The target is Tll1059, a protein from cyanobacteria. Its binding site is largely helical, with a loop rich in aromatic and other nonpolar side chains and with charged residues nearby. The binder is a 69-residue minibinder with two helices.

Target sequence: MVSSPSPLTSTDLNALAERIRMAAAQANGNVHDLLALLRLLEQLHREICDNQFQAALPTNRQALYKLLRDIETNGGWPYIPRKRLESFLGLVQEASDPHER

Starting binder: MSKEERKKILMELVQIKANLQLSSGETLYKIAVKYSGGKNPEELLELFISFVEEVIEQAKKEIKEILNQ

A model of the two together, with the target as the first chain:
Amino acid sequence: MVSSPSPLTSTDLNALAERIRMAAAQANGNVHDLLALLRLLEQLHREICDNQFQAALPTNRQALYKLLRDIETNGGWPYIPRKRLESFLGLVQEASDPHER
Amino acid sequence: MSKEERKKILMELVQIKANLQLSSGETLYKIAVKYSGGKNPEELLELFISFVEEVIEQAKKEIKEILNQ
Repeated sequence: MVSSPSPLTSTDLNALAERIRMAAAQANGNVHDLLALLRLLEQLHREICDNQFQAALPTNRQALYKLLRDIETNGGWPYIPRKRLESFLGLVQEASDPHER
Repeated sequence: MSKEERKKILMELVQIKANLQLSSGETLYKIAVKYSGGKNPEELLELFISFVEEVIEQAKKEIKEILNQ
């Protein structure tokens, strides 16, 4: 189960983004420091993908499909071309059991 | 910065980009497999492998361009 006692707000995300932007600004002109920041961001992306994001997905197939369609509509899947995302969703749609809605 | 140091940094940027693409694609693939309930396993795998091949081919092109500098 993945639930937070306090939801992550857009204000919280903006504060994190500003902190990261400040670190990039501190590193300005220093390519090794900027690369270290890029490595950290890549590591955090993978950690969240592998752990918290997967654990938070709905278990109901209809709810999951709706979520993936909402993601596609609202900026797409990170680093995945939209056409490839549509192909995955098409196969997932085909596999849906119409009797378990 | 030396020419060789510059190339190593540029190649690492290619690797970081590819790693982000592969991590994101693997996550989508795992979700699709889980949601499909084990149905269409060959088709889902083929879509994922095709994506991986595209990522790797693009990275190889970028590395070749860097090495030709």

All structures and binding effects described here come from computation, not measurement. Each design is built on the best design so far and compared with it, and every swap is in the binder.

In the starting design, Leu28 of the first helix rests on target Trp77, Leu85 and Phe88, and Lys39 in the loop touches target Ala95. Is binding lower or higher after p.Leu28Ala and p.Lys39Asn?

Prediction: Lower. No reliable bound structure emerges. Lost nonpolar packing at position 28 is a plausible cause, but the two swaps cannot be separated.

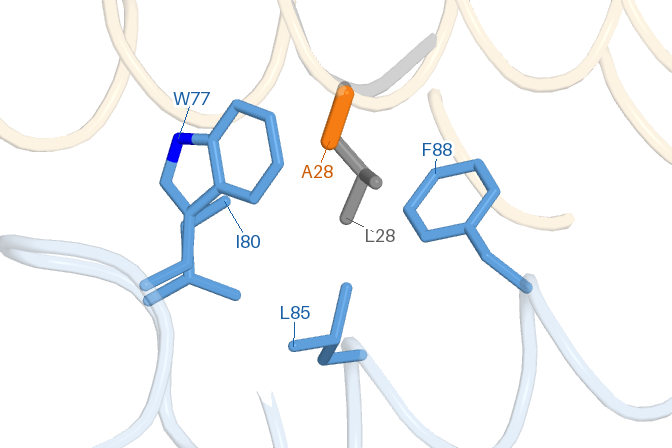
The p.Leu28Ala swap near target Trp77, Ile80, Leu85 and Phe88, with the old side chain gray, the new one orange and target residues blue. In every panel, a dashed line is a polar contact in that particular model; the text goes by what most predictions agree on, which may be fewer bonds.

Binder Phe51, in the second helix, lies against target Ile80 and Arg84. Is the p.Phe51Met variant a poorer binder than the best design so far?

Prediction: No, an equivalent binder. Methionine keeps the Arg84 contact but not the one with Ile80, so the ring seems dispensable.

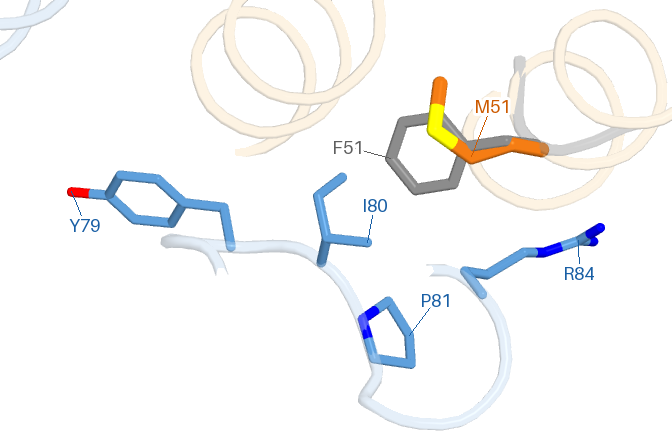
The p.Phe51Met swap near target Tyr79, Ile80, Pro81 and Arg84.

Binder Glu12, in the first helix, touches target Leu35 and forms a salt bridge with target Arg39. Is binding gained or reduced with p.Glu12Tyr?

Prediction: Greatly reduced. The binder cannot be placed with confidence. Tyrosine is bulkier and has no charge to pair with Arg39, and either difference could matter.

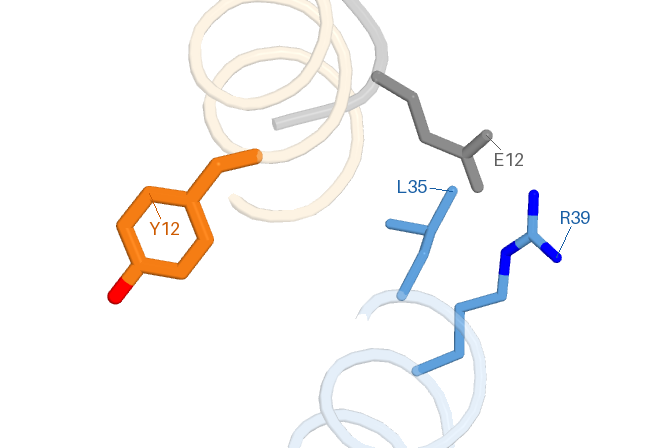
The p.Glu12Tyr variant laid onto the earlier pose, near target Leu35 and Arg39.

Binder Glu43, early in the second helix, leans on target Leu91. Is the p.Glu43Lys variant a stronger binder or a weaker one?

Prediction: Neither; it binds equivalently. Lysine also touches Leu91, and binder Tyr35 now reaches target Ser96. Charge probably matters little against this nonpolar neighbor.

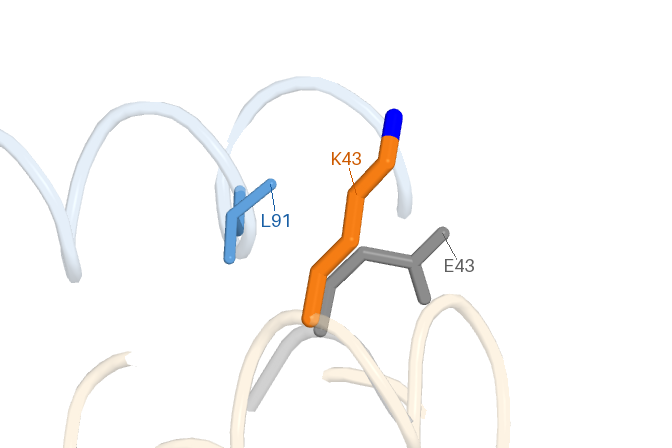
The p.Glu43Lys swap beside target Leu91.

Binder Ile31, in the first helix, sits among target Phe53, Leu57, Leu64, Leu68 and Trp77. Is binding lower or higher after p.Ile31Val?

Prediction: Higher, and the swap is carried forward. Valine gives up Phe53 but keeps the rest, while binder Leu28 gains target Ile80 and binder Met1 meets target Val31. A smaller nonpolar side chain may let the helix settle more comfortably.

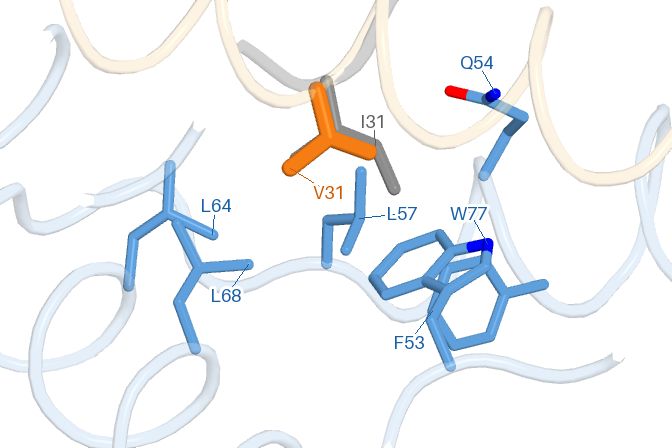
The p.Ile31Val swap among target Phe53, Gln54, Leu57, Leu64, Leu68 and Trp77.

Binder Leu28 now nestles against target Trp77, Ile80, Leu85 and Phe88. Does p.Leu28Met make a poorer binder?

Prediction: Yes, a poorer binder. Methionine loses Ile80, although the backbone of binder Tyr35 gains a hydrogen bond to target Ser96. The unbranched chain may fit this pocket less closely.

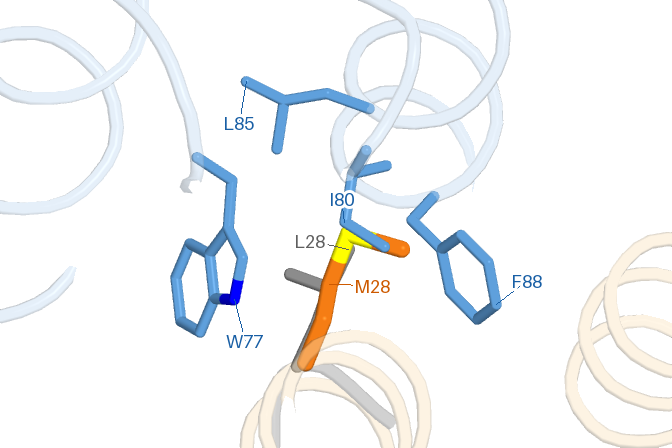
The p.Leu28Met swap near target Trp77, Ile80, Leu85 and Phe88.

In the binder's first helix, Leu20 touches target Glu42, His45 and Tyr79, and Tyr29 touches target Phe88. Is binding gained or reduced with p.Leu20Ala and p.Tyr29Ile?

Prediction: Sharply reduced. The model finds no dependable complex. Both side chains shrink, so this design alone cannot show which matters.

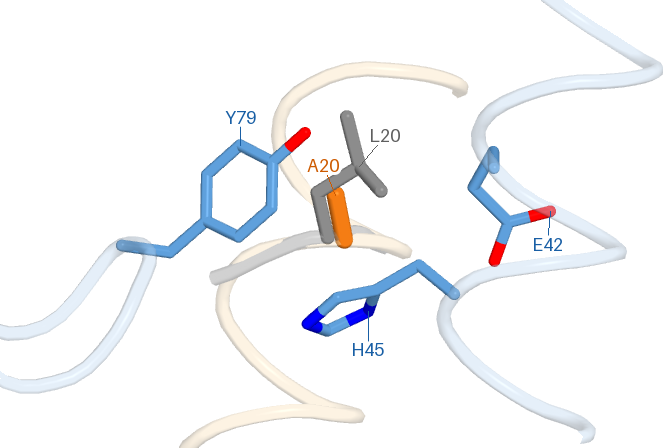
The p.Leu20Ala swap near target Glu42, His45 and Tyr79.

With Tyr29 left in place, does p.Leu20Ala, at that same contact with target Glu42, His45 and Tyr79, give a stronger binder or a weaker one?

Prediction: A much weaker one, again with no trustworthy placement. This swap is enough by itself, probably because a methyl group cannot fill the space that leucine occupies.

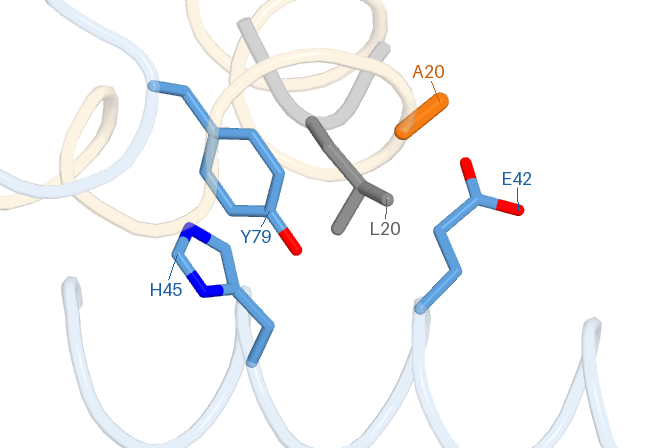
The p.Leu20Ala variant laid onto the earlier pose, near target Glu42, His45 and Tyr79.

Further along that helix, binder Ser23 grazes target His45, Arg46 and Cys49, and binder Lys34 grazes target Leu57. Is binding lower or higher after p.Ser23Thr and p.Lys34Arg?

Prediction: Higher, and both swaps are kept. Threonine sits more firmly on the same residues, arginine brushes target Gln54 and Leu57, and binder Asn19 loses a hydrogen bond to target Glu42. Threonine's extra methyl may fill a gap, but neither swap is tested alone.

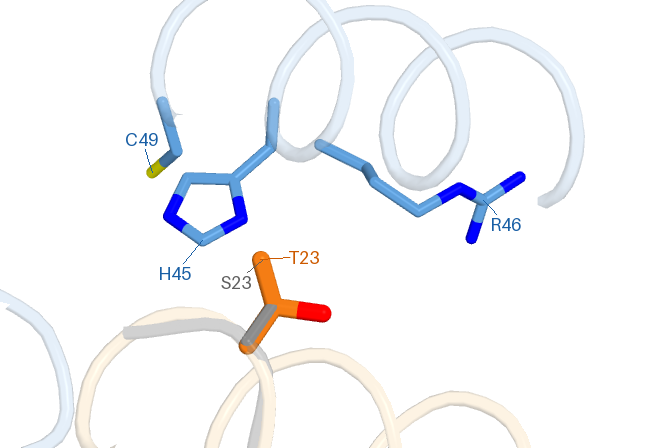
The p.Ser23Thr swap near target His45, Arg46 and Cys49.

Binder Leu28 and Tyr29 both rest on target Phe88, with the leucine also meeting Trp77, Ile80 and Leu85. Is the variant with p.Leu28Ile and p.Tyr29Leu a poorer binder?

Prediction: Yes. Ile28 misses Leu85, and Leu29 only skims Phe88. Binder Ser24 loses its hydrogen bonds to target Trp77 and its contact with target Tyr79. A new salt bridge from binder Lys30 to target Asp50 apparently cannot compensate, and either swap could be responsible.

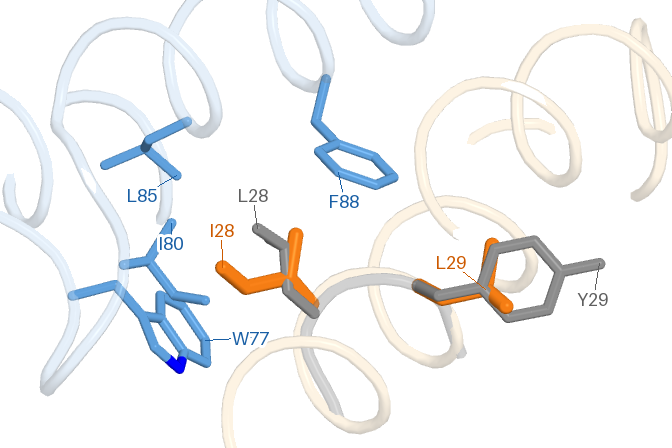
The p.Leu28Ile and p.Tyr29Leu swaps near target Trp77, Ile80, Leu85 and Phe88.

Binder Tyr35, near the end of the first helix, presses on target Arg61 and Leu64. Is binding gained or reduced with p.Tyr35Ala?

Prediction: Gained by a wide margin, and the swap is carried forward. Alanine touches target Leu64 and Val92, and its backbone hydrogen-bonds to Arg61. Binder Asn40 gains a hydrogen bond to the backbone of target Leu91, while binder Thr27 leaves target Cys49 and binder Ser50 loses a backbone hydrogen bond to target Arg84. The ring may have been crowding this end of the site.

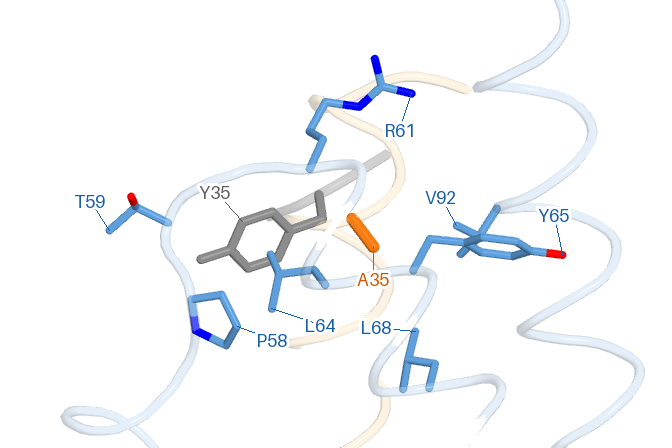
The p.Tyr35Ala swap near target Pro58, Thr59, Arg61, Leu64, Tyr65, Leu68 and Val92.

Binder Thr27, in the first helix, lies on target Phe53 and Trp77. Which better describes p.Thr27Ser, a stronger binder or a weaker one?

Prediction: Neither; the two are about level. Serine only brushes target Cys49, Phe53, Gln54 and Trp77, and binder Glu5 loses its hydrogen bond to target His32. The methyl seems to add little here.

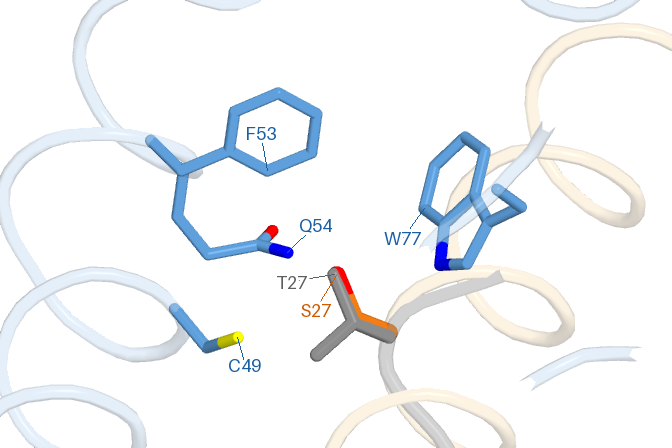
The p.Thr27Ser swap near target Cys49, Phe53, Gln54 and Trp77.

Binder Leu20 still contacts target Glu42, His45 and Tyr79. Is binding lower or higher after p.Leu20Ile?

Prediction: Essentially the same. Isoleucine keeps Glu42 and Tyr79 but not His45, and binder Arg34 gains a hydrogen bond to the backbone of target Pro58. Set beside alanine, this suggests that nonpolar bulk matters more than exact shape.

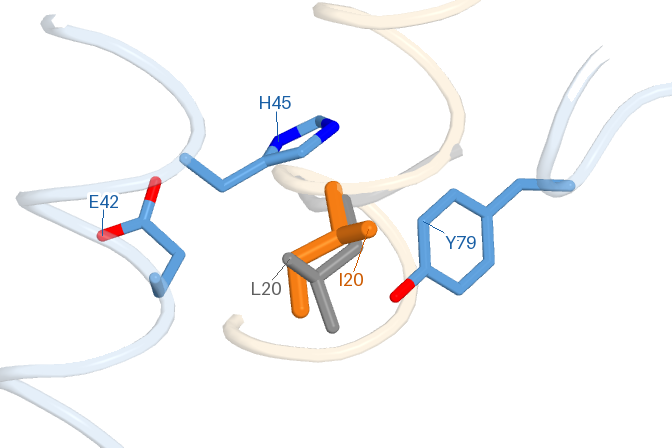
The p.Leu20Ile swap near target Glu42, His45 and Tyr79.

Met1, at the binder's tip, touches target Val31, and binder Leu28 occupies the pocket of target Trp77, Ile80, Leu85 and Phe88. Do p.Met1Ile and p.Leu28Arg make a poorer binder?

Prediction: Yes, a far poorer one. Ile1 only grazes target His32. Arg28 keeps Ile80 and Phe88, reaches target Ile71 and forms a salt bridge with target Glu72, but leaves Trp77 and Leu85. Binder Ser24 loses its hold on target Trp77 and Tyr79, while binder Gln21 picks up Tyr79. This design alone cannot apportion the loss.

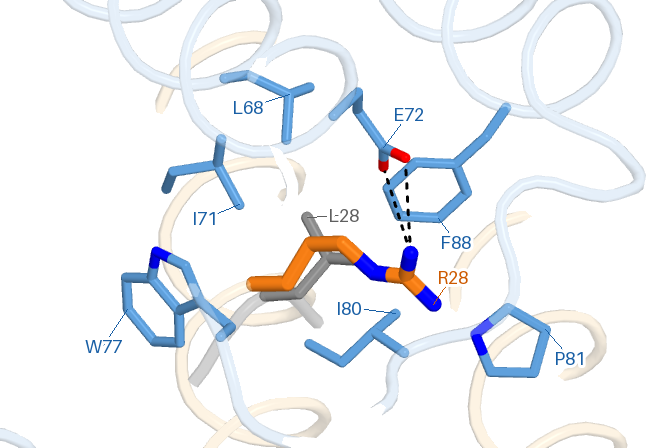
The p.Leu28Arg swap near target Leu68, Ile71, Glu72, Trp77, Ile80, Pro81 and Phe88.

Asn40, in the binder's loop, hydrogen-bonds to the backbone of target Leu91, which binder Glu43 also touches. Is binding gained or reduced with p.Asn40Ala and p.Glu43Ser?

Prediction: Neither; it is about unchanged. Ala40 makes no lasting contact, Ser43 still meets Leu91, and binder Ser50 regains its backbone hydrogen bond to target Arg84. The asparagine's bond appears replaceable.

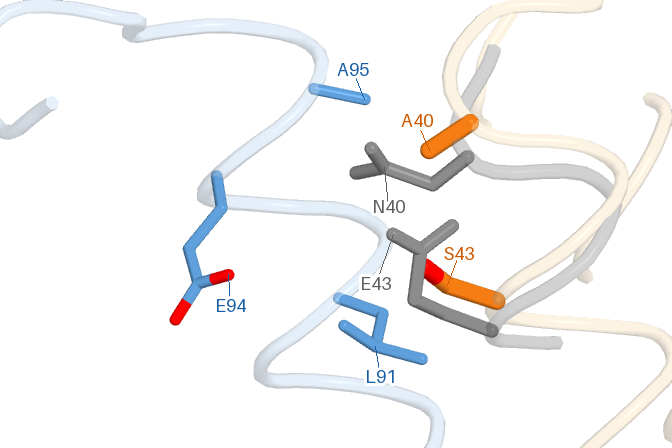
The p.Asn40Ala and p.Glu43Ser swaps near target Leu91, Glu94 and Ala95.

With Met1 retained, does p.Leu28Arg, in the pocket of target Trp77, Ile80, Leu85 and Phe88, give a stronger binder or a weaker one?

Prediction: Neither; it binds equivalently. Arginine keeps leucine's partners, pairs with target Glu72 and hydrogen-bonds to the backbone of target Arg84 and Leu85. These gains may offset binder Ser24 again losing target Trp77 and Tyr79. The earlier drop therefore seems to involve p.Met1Ile, alone or with arginine, though so small a contact hardly explains its size.

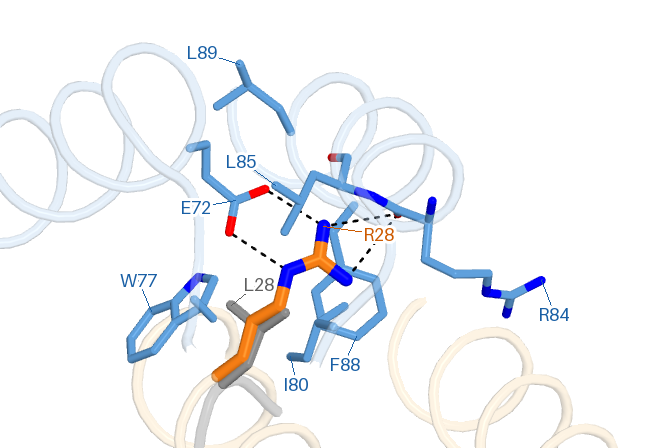
The p.Leu28Arg swap near target Glu72, Trp77, Ile80, Arg84, Leu85, Phe88 and Leu89.

The best design overall carries p.Ser23Thr, p.Ile31Val, p.Lys34Arg and p.Tyr35Ala. It is predicted to bind far better than the start, through a confidently modelled interface.

Final binder: MSKEERKKILMELVQIKANLQLTSGETLYKVAVRASGGKNPEELLELFISFVEEVIEQAKKEIKEILNQ

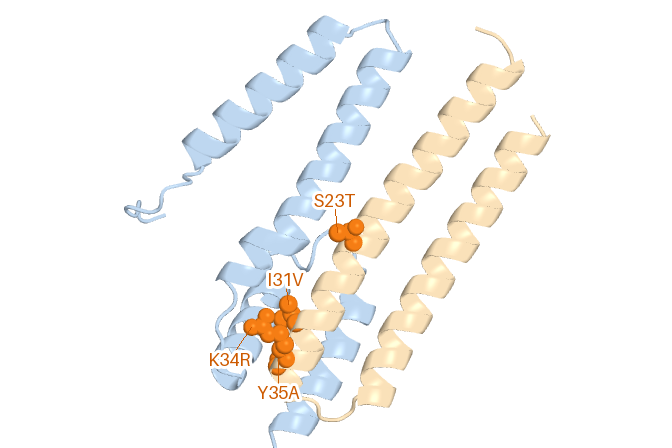
The final complex, with the target pale blue, the binder pale orange and side chains that differ from the start as orange spheres.

What does this target want from a binder? The predictions favor a first helix with glutamate at position 12, facing target Arg39, and a bulky aliphatic side chain at 20, against target Glu42 and Tyr79. Leucine suits position 28, in the pocket of target Trp77 and Phe88, where arginine can match it, apparently by adding polar bonds. Smaller side chains are favored further along, with valine at 31 and especially alanine at 35, and Thr23 and Arg34 help as a pair. The second helix covers target Arg84, Phe88 and Leu91 and tolerates the changes tried at positions 43 and 51. The predictions argue against tyrosine at 12 or 35, alanine at 20, methionine at 28, and Ile1 combined with Arg28.